# Nanobody variants against a CYTH domain-containing protein

The target is a CYTH domain-containing protein.

Target sequence: MSTQHPPTYQQVTGTPSSEQHAASGQETLVLDGRTIISAQEPFHVLYELNTSPCDAITRACDLHKVRYQLSRADGEGQVRNRLDHIYTFKEKSTFSLRDLRKHVLIEGKTSQKRTYKETLLSSGTTGWTSCTADGHFTARIPITDRLKSSSQIVWKSPDGTTAALEARPKRRADGSLTGLAQLNVEAPLKAKDLDLLVACWMARLWRESKARLDEQLPSHKWKNFKKLARYQRNMARLGGGYAAAF

Starting nanobody, numbered sequentially along the chain: QVQLVESGGGLVQAGGSLRLSCAASGFTFSDYDMAWFRRAPGKEREFVAAILRSGDTTFYTDSVKGRFTISRDHAKNTVSLQMNSLRPEDTAVYYCAAAKKYLRLDSPEEYDYWGQGTRVTVSA

Computed backbone of the complex, before any changes:
Amino acid sequence: MSTQHPPTYQQVTGTPSSEQHAASGQETLVLDGRTIISAQEPFHVLYELNTSPCDAITRACDLHKVRYQLSRADGEGQVRNRLDHIYTFKEKSTFSLRDLRKHVLIEGKTSQKRTYKETLLSSGTTGWTSCTADGHFTARIPITDRLKSSSQIVWKSPDGTTAALEARPKRRADGSLTGLAQLNVEAPLKAKDLDLLVACWMARLWRESKARLDEQLPSHKWKNFKKLARYQRNMARLGGGYAAAF
Amino acid sequence: QVQLVESGGGLVQAGGSLRLSCAASGFTFSDYDMAWFRRAPGKEREFVAAILRSGDTTFYTDSVKGRFTISRDHAKNTVSLQMNSLRPEDTAVYYCAAAKKYLRLDSPEEYDYWGQGTRVTVSA
Repeated sequence: MSTQHPPTYQQVTGTPSSEQHAASGQETLVLDGRTIISAQEPFHVLYELNTSPCDAITRACDLHKVRYQLSRADGEGQVRNRLDHIYTFKEKSTFSLRDLRKHVLIEGKTSQKRTYKETLLSSGTTGWTSCTADGHFTARIPITDRLKSSSQIVWKSPDGTTAALEARPKRRADGSLTGLAQLNVEAPLKAKDLDLLVACWMARLWRESKARLDEQLPSHKWKNFKKLARYQRNMARLGGGYAAAF
Repeated sequence: QVQLVESGGGLVQAGGSLRLSCAASGFTFSDYDMAWFRRAPGKEREFVAAILRSGDTTFYTDSVKGRFTISRDHAKNTVSLQMNSLRPEDTAVYYCAAAKKYLRLDSPEEYDYWGQGTRVTVSA
């Protein structure tokens, strides 16, 4: 006797029906605020963050993988989703004044019988336009393109093959976005390798955004810090936000 | 109360052009992604195009890429669909839709608000 079954994740989204989404190559991912969307039909959300990495205000970001599941309701198939917390990105302080690189701990989580391993992402010596997760991925702007402000960042696997090409976000002079960050996956990747690549991509954007905002701070950082500290002390006494300080 | 009101539909010969418009009211327009769907006679609604709330990122179903252009105007709270090189297969009722949160852009179930639709007929 035939029953109506909800479509599998693969049938609904056009991706494999295994427990995890894997990249077959030639897939474009777009960061829209705090969600990462496939730019190929059926244009589904693959990952979600607790905050936008491009807003760069937090000391940590959480990455969730969206898993689509079939559920039964009244004999009809329905697609449901679950958010699996797979990584947390944490800023790591360097103690050495001689080490110009910055570091992000990509802390792996355990969810639904899957354990994600911890990975350290390190910037280049000149900043976050390059970075390395040892044994996993490297990112850099090709030498021939280093002077171009719109150059793509090339992500490579350990064997030297190109895993993805990254288009950085584009902004107006006032800082508002005119183009979203994108990742063009160029090679087949196992599901966990794609998950780690996305984590590295988000961590790089997060730190690049913070570096940009830090460069925009006035040369009188200590004056602004004193203002903020006074405002926070006043707001704690009054129980309010920052608006009253200005 | 939320309203999405489509306009600009009509009869056009194959190869012609139409511009659809959708006026939005009753919600914070800048918080929503906007889309056009269409329903041909005897078929289910199908995704045509979407424009994200940033205004600069667009998605199109393959059959309309290069021919249709979606745009939005935050000052007028409108979404437009410029349809060029129209084909008889484009004949449908076209619907404007808005979503604040979604898992799939091309799934009608993800959209919070819908217009009543405007009919586009493309004669051979």

Every structure and binding outcome here is a prediction, with no measurement behind it.

## The target's E41 loop and D32

The first variant makes the replacement D106->N in the binder's CDR3, where the aspartate rests against target P42, close to the like charge of target E41. Predicted affinity increases over the start. N106 hydrogen-bonds to E41 and lies against target residues E41 through F43, so exchanging repulsion for a neutral polar contact probably helps. This becomes the working design.

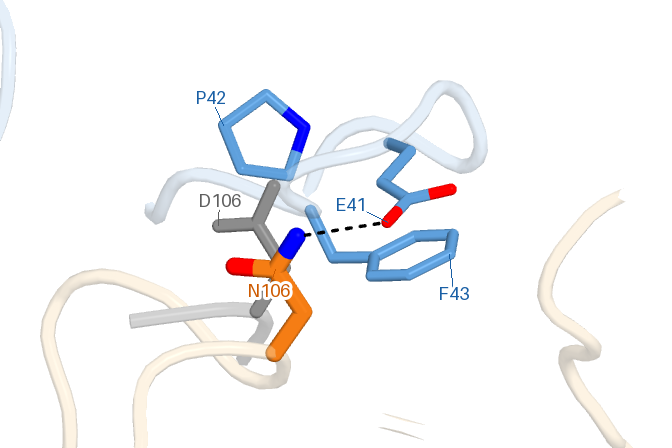
D106->N beside target E41, P42 and F43, with the old side chain gray, the new one orange and target residues blue. In every panel, a dashed line is a polar contact in that particular model; some don't hold up in repeat predictions, and the text doesn't count them.

D33->Y, in CDR1, removes an aspartate that sits near another acid, target D32. The replacement is predicted to destabilize the complex. The tyrosine only grazes target T35, the binder shifts, and its N106 loses contact with target E41. The ring's bulk may cost more than removing the charge gains, and D33 stays.

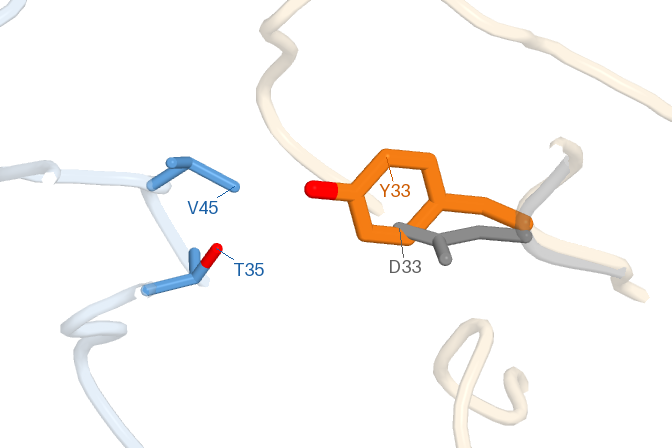
D33->Y near target T35 and V45, with the old binder laid onto the new pose.

## CDR3 along target P42 to V45

G55->S changes a CDR2 residue with no steady contact, while R104->G removes a CDR3 side chain lying against target P6, P42 and H44. One would expect this variant to bind far more weakly than the working design. No reliable pose emerges. Lost arginine packing and a looser loop are plausible causes, though the serine may contribute.

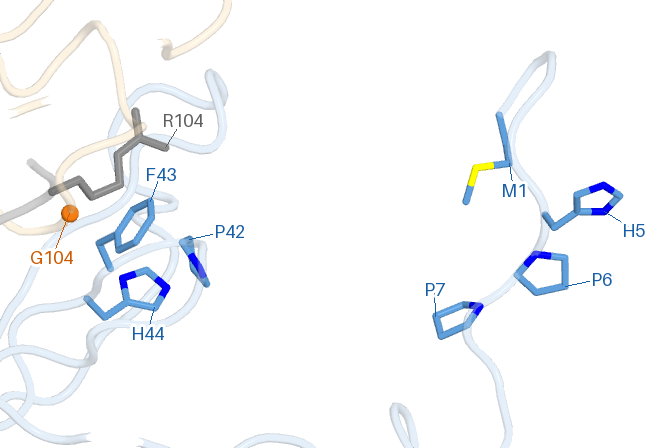
R104->G with nearby target residues, including P6, P42 and H44.

R104->F comes with L105->T, whose original leucine covers target F43 and makes backbone hydrogen bonds with P42 and F43. The binder's predicted hold is far weaker, again without a dependable pose. The short, polar threonine may cover F43 poorly, but its effect cannot be separated from the phenylalanine's.

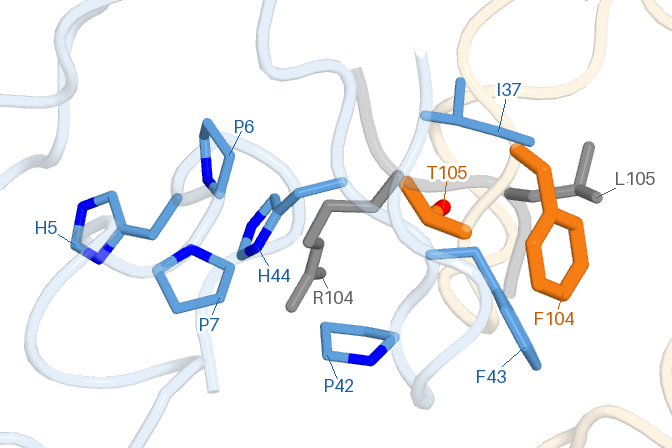
R104->F and L105->T laid onto the earlier pose, near target P6, I37 and P42 through H44.

The next variant pairs R104->Y with Y102->I, removing a CDR3 tyrosine that hydrogen-bonds to target D32 and rests on I37 and V45. Computed affinity falls sharply, and the pose is too uncertain to show why. The working design still carries only D106->N.

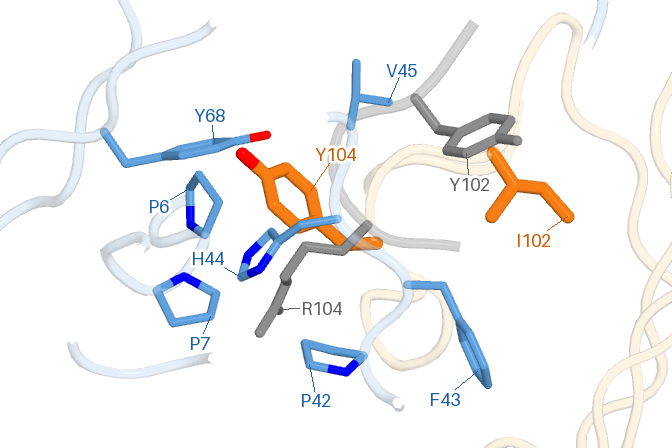
R104->Y and Y102->I laid onto the earlier pose, near target P42, H44, V45 and Y68.

## The target's L177 to L180 loop and Y68 patch

S54->L and T57->V both lie in CDR2, where the serine just brushes target L180 and the threonine meets target V30. Together they are predicted to stabilize the complex greatly. L54 lies along the target loop from L177 to L180, and V57 spans target V30 and L180. Burying more nonpolar surface is the likely benefit, although neither replacement is tested alone. Both enter the working design.

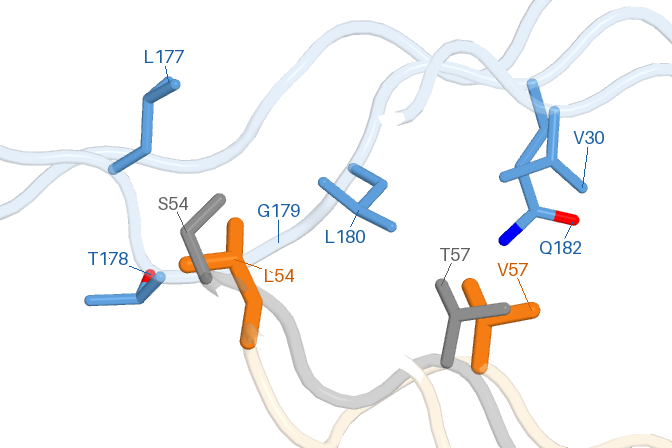
S54->L and T57->V with target V30, L177 through L180, and Q182.

D33->Q revisits the binder's acid near target D32. It comes with L103->Y in CDR3, where the leucine contacts target Y68 and N81 and its backbone hydrogen-bonds to V45 and Y68. This variant is expected to bind more tightly. Y103 keeps those contacts, adds packing against target V45 and V66, and hydrogen-bonds to E48, while Q33 hardly reaches target D32. A better-filled patch and reduced repulsion could both contribute, and both replacements are carried forward.

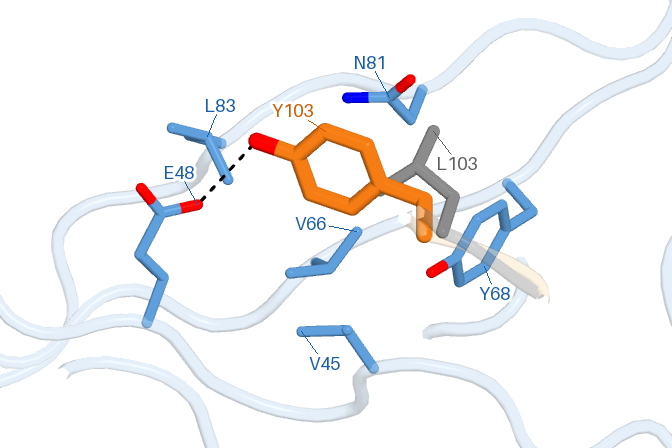
L103->Y among target V45, E48, V66, Y68, N81 and L83.

## Around target F43

F59->H alters a CDR2 ring seated on target I37, A39 and F43, and L105->M alters a leucine that now shares I37 and F43 with it. The modelled hold on the target is weaker. Both new side chains keep F43 but lose I37. That thinner hydrophobic cover seems to outweigh a new salt bridge between binder K101 and target E48.

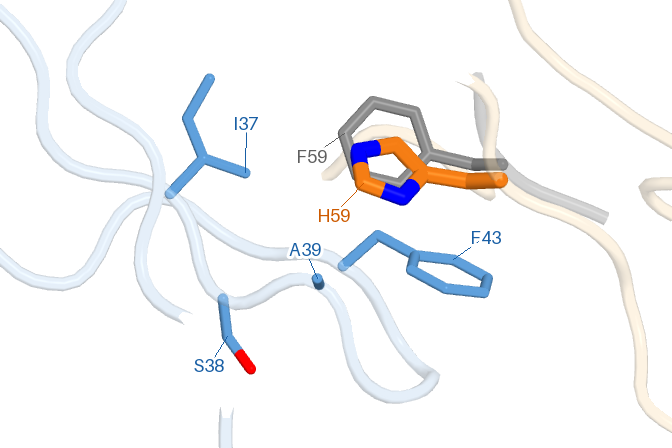
F59->H beside target I37, S38, A39 and F43.

F59->V removes the same ring, this time with L52->N, replacing a CDR2 leucine that leans on target D32. Predicted affinity drops far below the working design's. N52 hydrogen-bonds to D32 and touches target F246, but V59 reaches only F43. The pose shifts, and binder L54 loses target L177 through G179. The new polar contact apparently cannot repay so much lost packing. Neither this pair nor the previous one is kept.

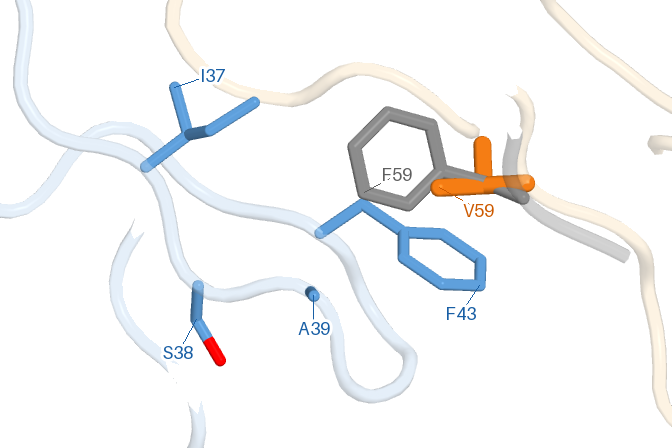
F59->V beside target I37, S38, A39 and F43.

## Between target D32 and L180

D56->R changes a CDR2 aspartate that touches target G179 and hydrogen-bonds to the L180 backbone. Alongside it, Y102->F deletes the hydroxyl that bonds to target D32. The pair destabilizes the computed complex. F102 still covers target I37 and V45, but R56 only skims the surface, and both hydrogen bonds disappear. Binder R53 also loses its salt bridge to D32, and L54 loses target L177 and T178. Any of these losses could contribute.

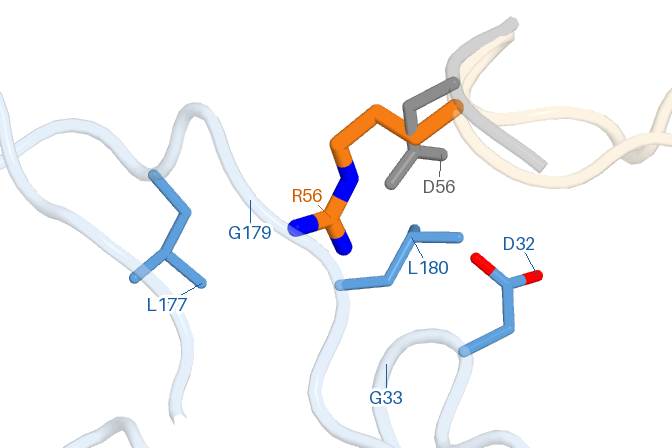
D56->R near target D32, G33, L177, G179 and L180, with the old binder laid onto the new pose.

R53->F replaces the CDR2 arginine that pairs with target D32, and D56->G strips away the side chain bonded to target L180. One would expect weaker binding here. F53 rests against D32 with no charge to offer, and G56 makes no lasting contact. The lost polar interactions, or added flexibility from glycine, may be responsible.

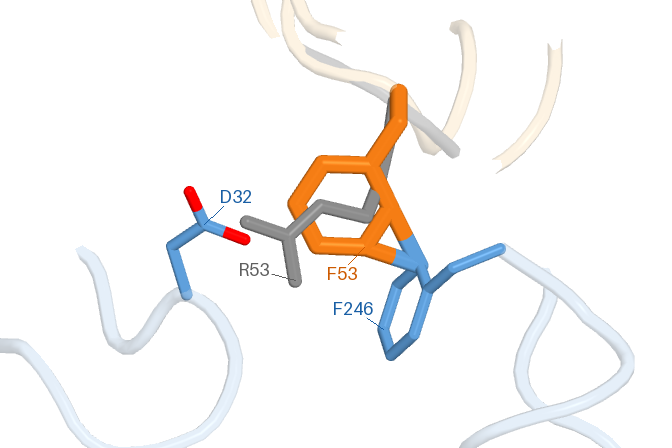
R53->F with target D32 and F246.

L52->K, made alone, puts a positive charge where the leucine touches target D32. The binder's hold is predicted to be far weaker. K52 does form a salt bridge with D32 and reaches target L180, but binder Y102 loses its hydrogen bond to D32. Burying a lysine and displacing that partner may cost more than the ion pair returns. None of these three variants alters the working design.

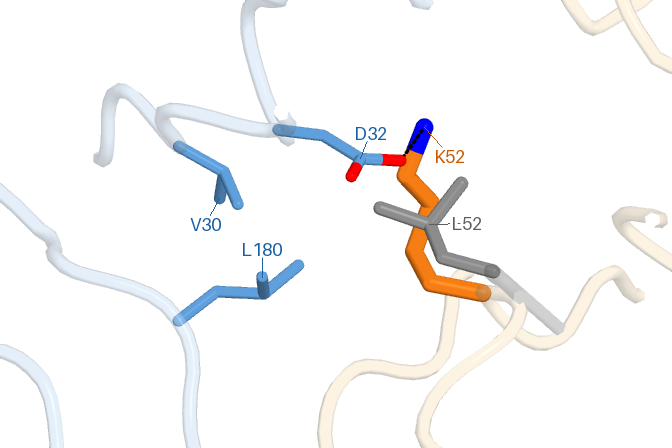
L52->K with target V30, D32 and L180.

## The binder's arginines at target H44 and D32

R104->P replaces an arginine that now lies against target H44, Y68 and V79. Modelled affinity decreases steeply. The proline touches target P42 and H44, but the pose shifts: binder Y102 loses target D32, I37 and V45, while Y103 picks up D32, T35 and I37. Proline probably distorts CDR3 as well as shortening its reach, so R104 stays.

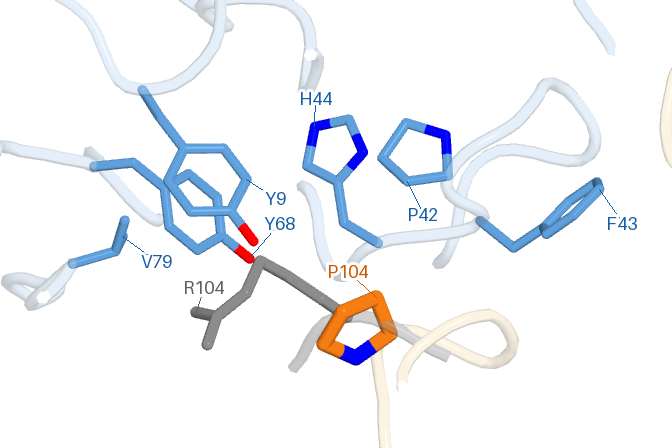
R104->P with nearby target residues, including P42, H44, Y68 and V79.

R53->Q neutralizes the binder residue that forms a salt bridge with target D32. The predicted stability of the complex is about unchanged. Q53 has no steady contact, which suggests that the bridge adds little net benefit. The earlier loss with R53->F and D56->G may therefore owe more to the glycine or the added ring. The working design keeps R53.

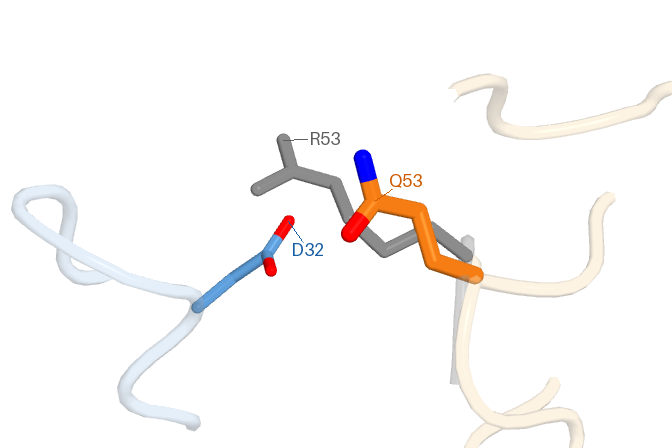
R53->Q beside target D32.

## The whole interface

The best design carries D33->Q, S54->L, T57->V, L103->Y and D106->N. Its interface is confidently modelled, and it is predicted to bind far more tightly than the start.

Final sequence: QVQLVESGGGLVQAGGSLRLSCAASGFTFSDYQMAWFRRAPGKEREFVAAILRLGDVTFYTDSVKGRFTISRDHAKNTVSLQMNSLRPEDTAVYYCAAAKKYYRLNSPEEYDYWGQGTRVTVSA

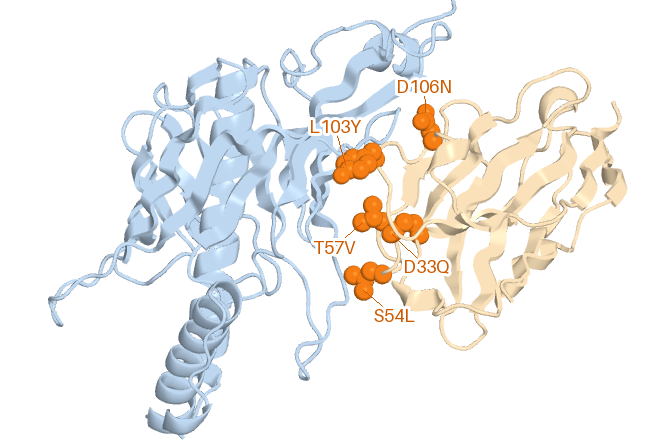
The final complex, with the target pale blue, the binder pale orange and side chains that differ from the start as orange spheres.

The predictions favor a binder whose CDR3 backbone pairs with target F43 and V45 while CDR2 covers the nearby nonpolar surface. In CDR2, that means hydrophobic L54 and V57 over target V30 and the L177 to L180 loop, an aromatic F59 over I37 and F43, and leucine at 52. D56 probably helps by bonding to the target backbone, whereas position 53 tolerates glutamine.

In CDR3, they favor tyrosines at 102 and 103, combining ring packing with hydrogen bonds to target D32 and E48, followed by a long arginine at 104, leucine at 105 and a neutral amide at 106 near target E41. Many of these preferences rest on paired replacements, so individual contributions remain uncertain.

The predictions disfavor a bulky ring at binder position 33, smaller side chains at 59, and replacing R104, since every variant that did so fares far worse. They also disfavor lysine at 52, even though it forms a salt bridge with the target.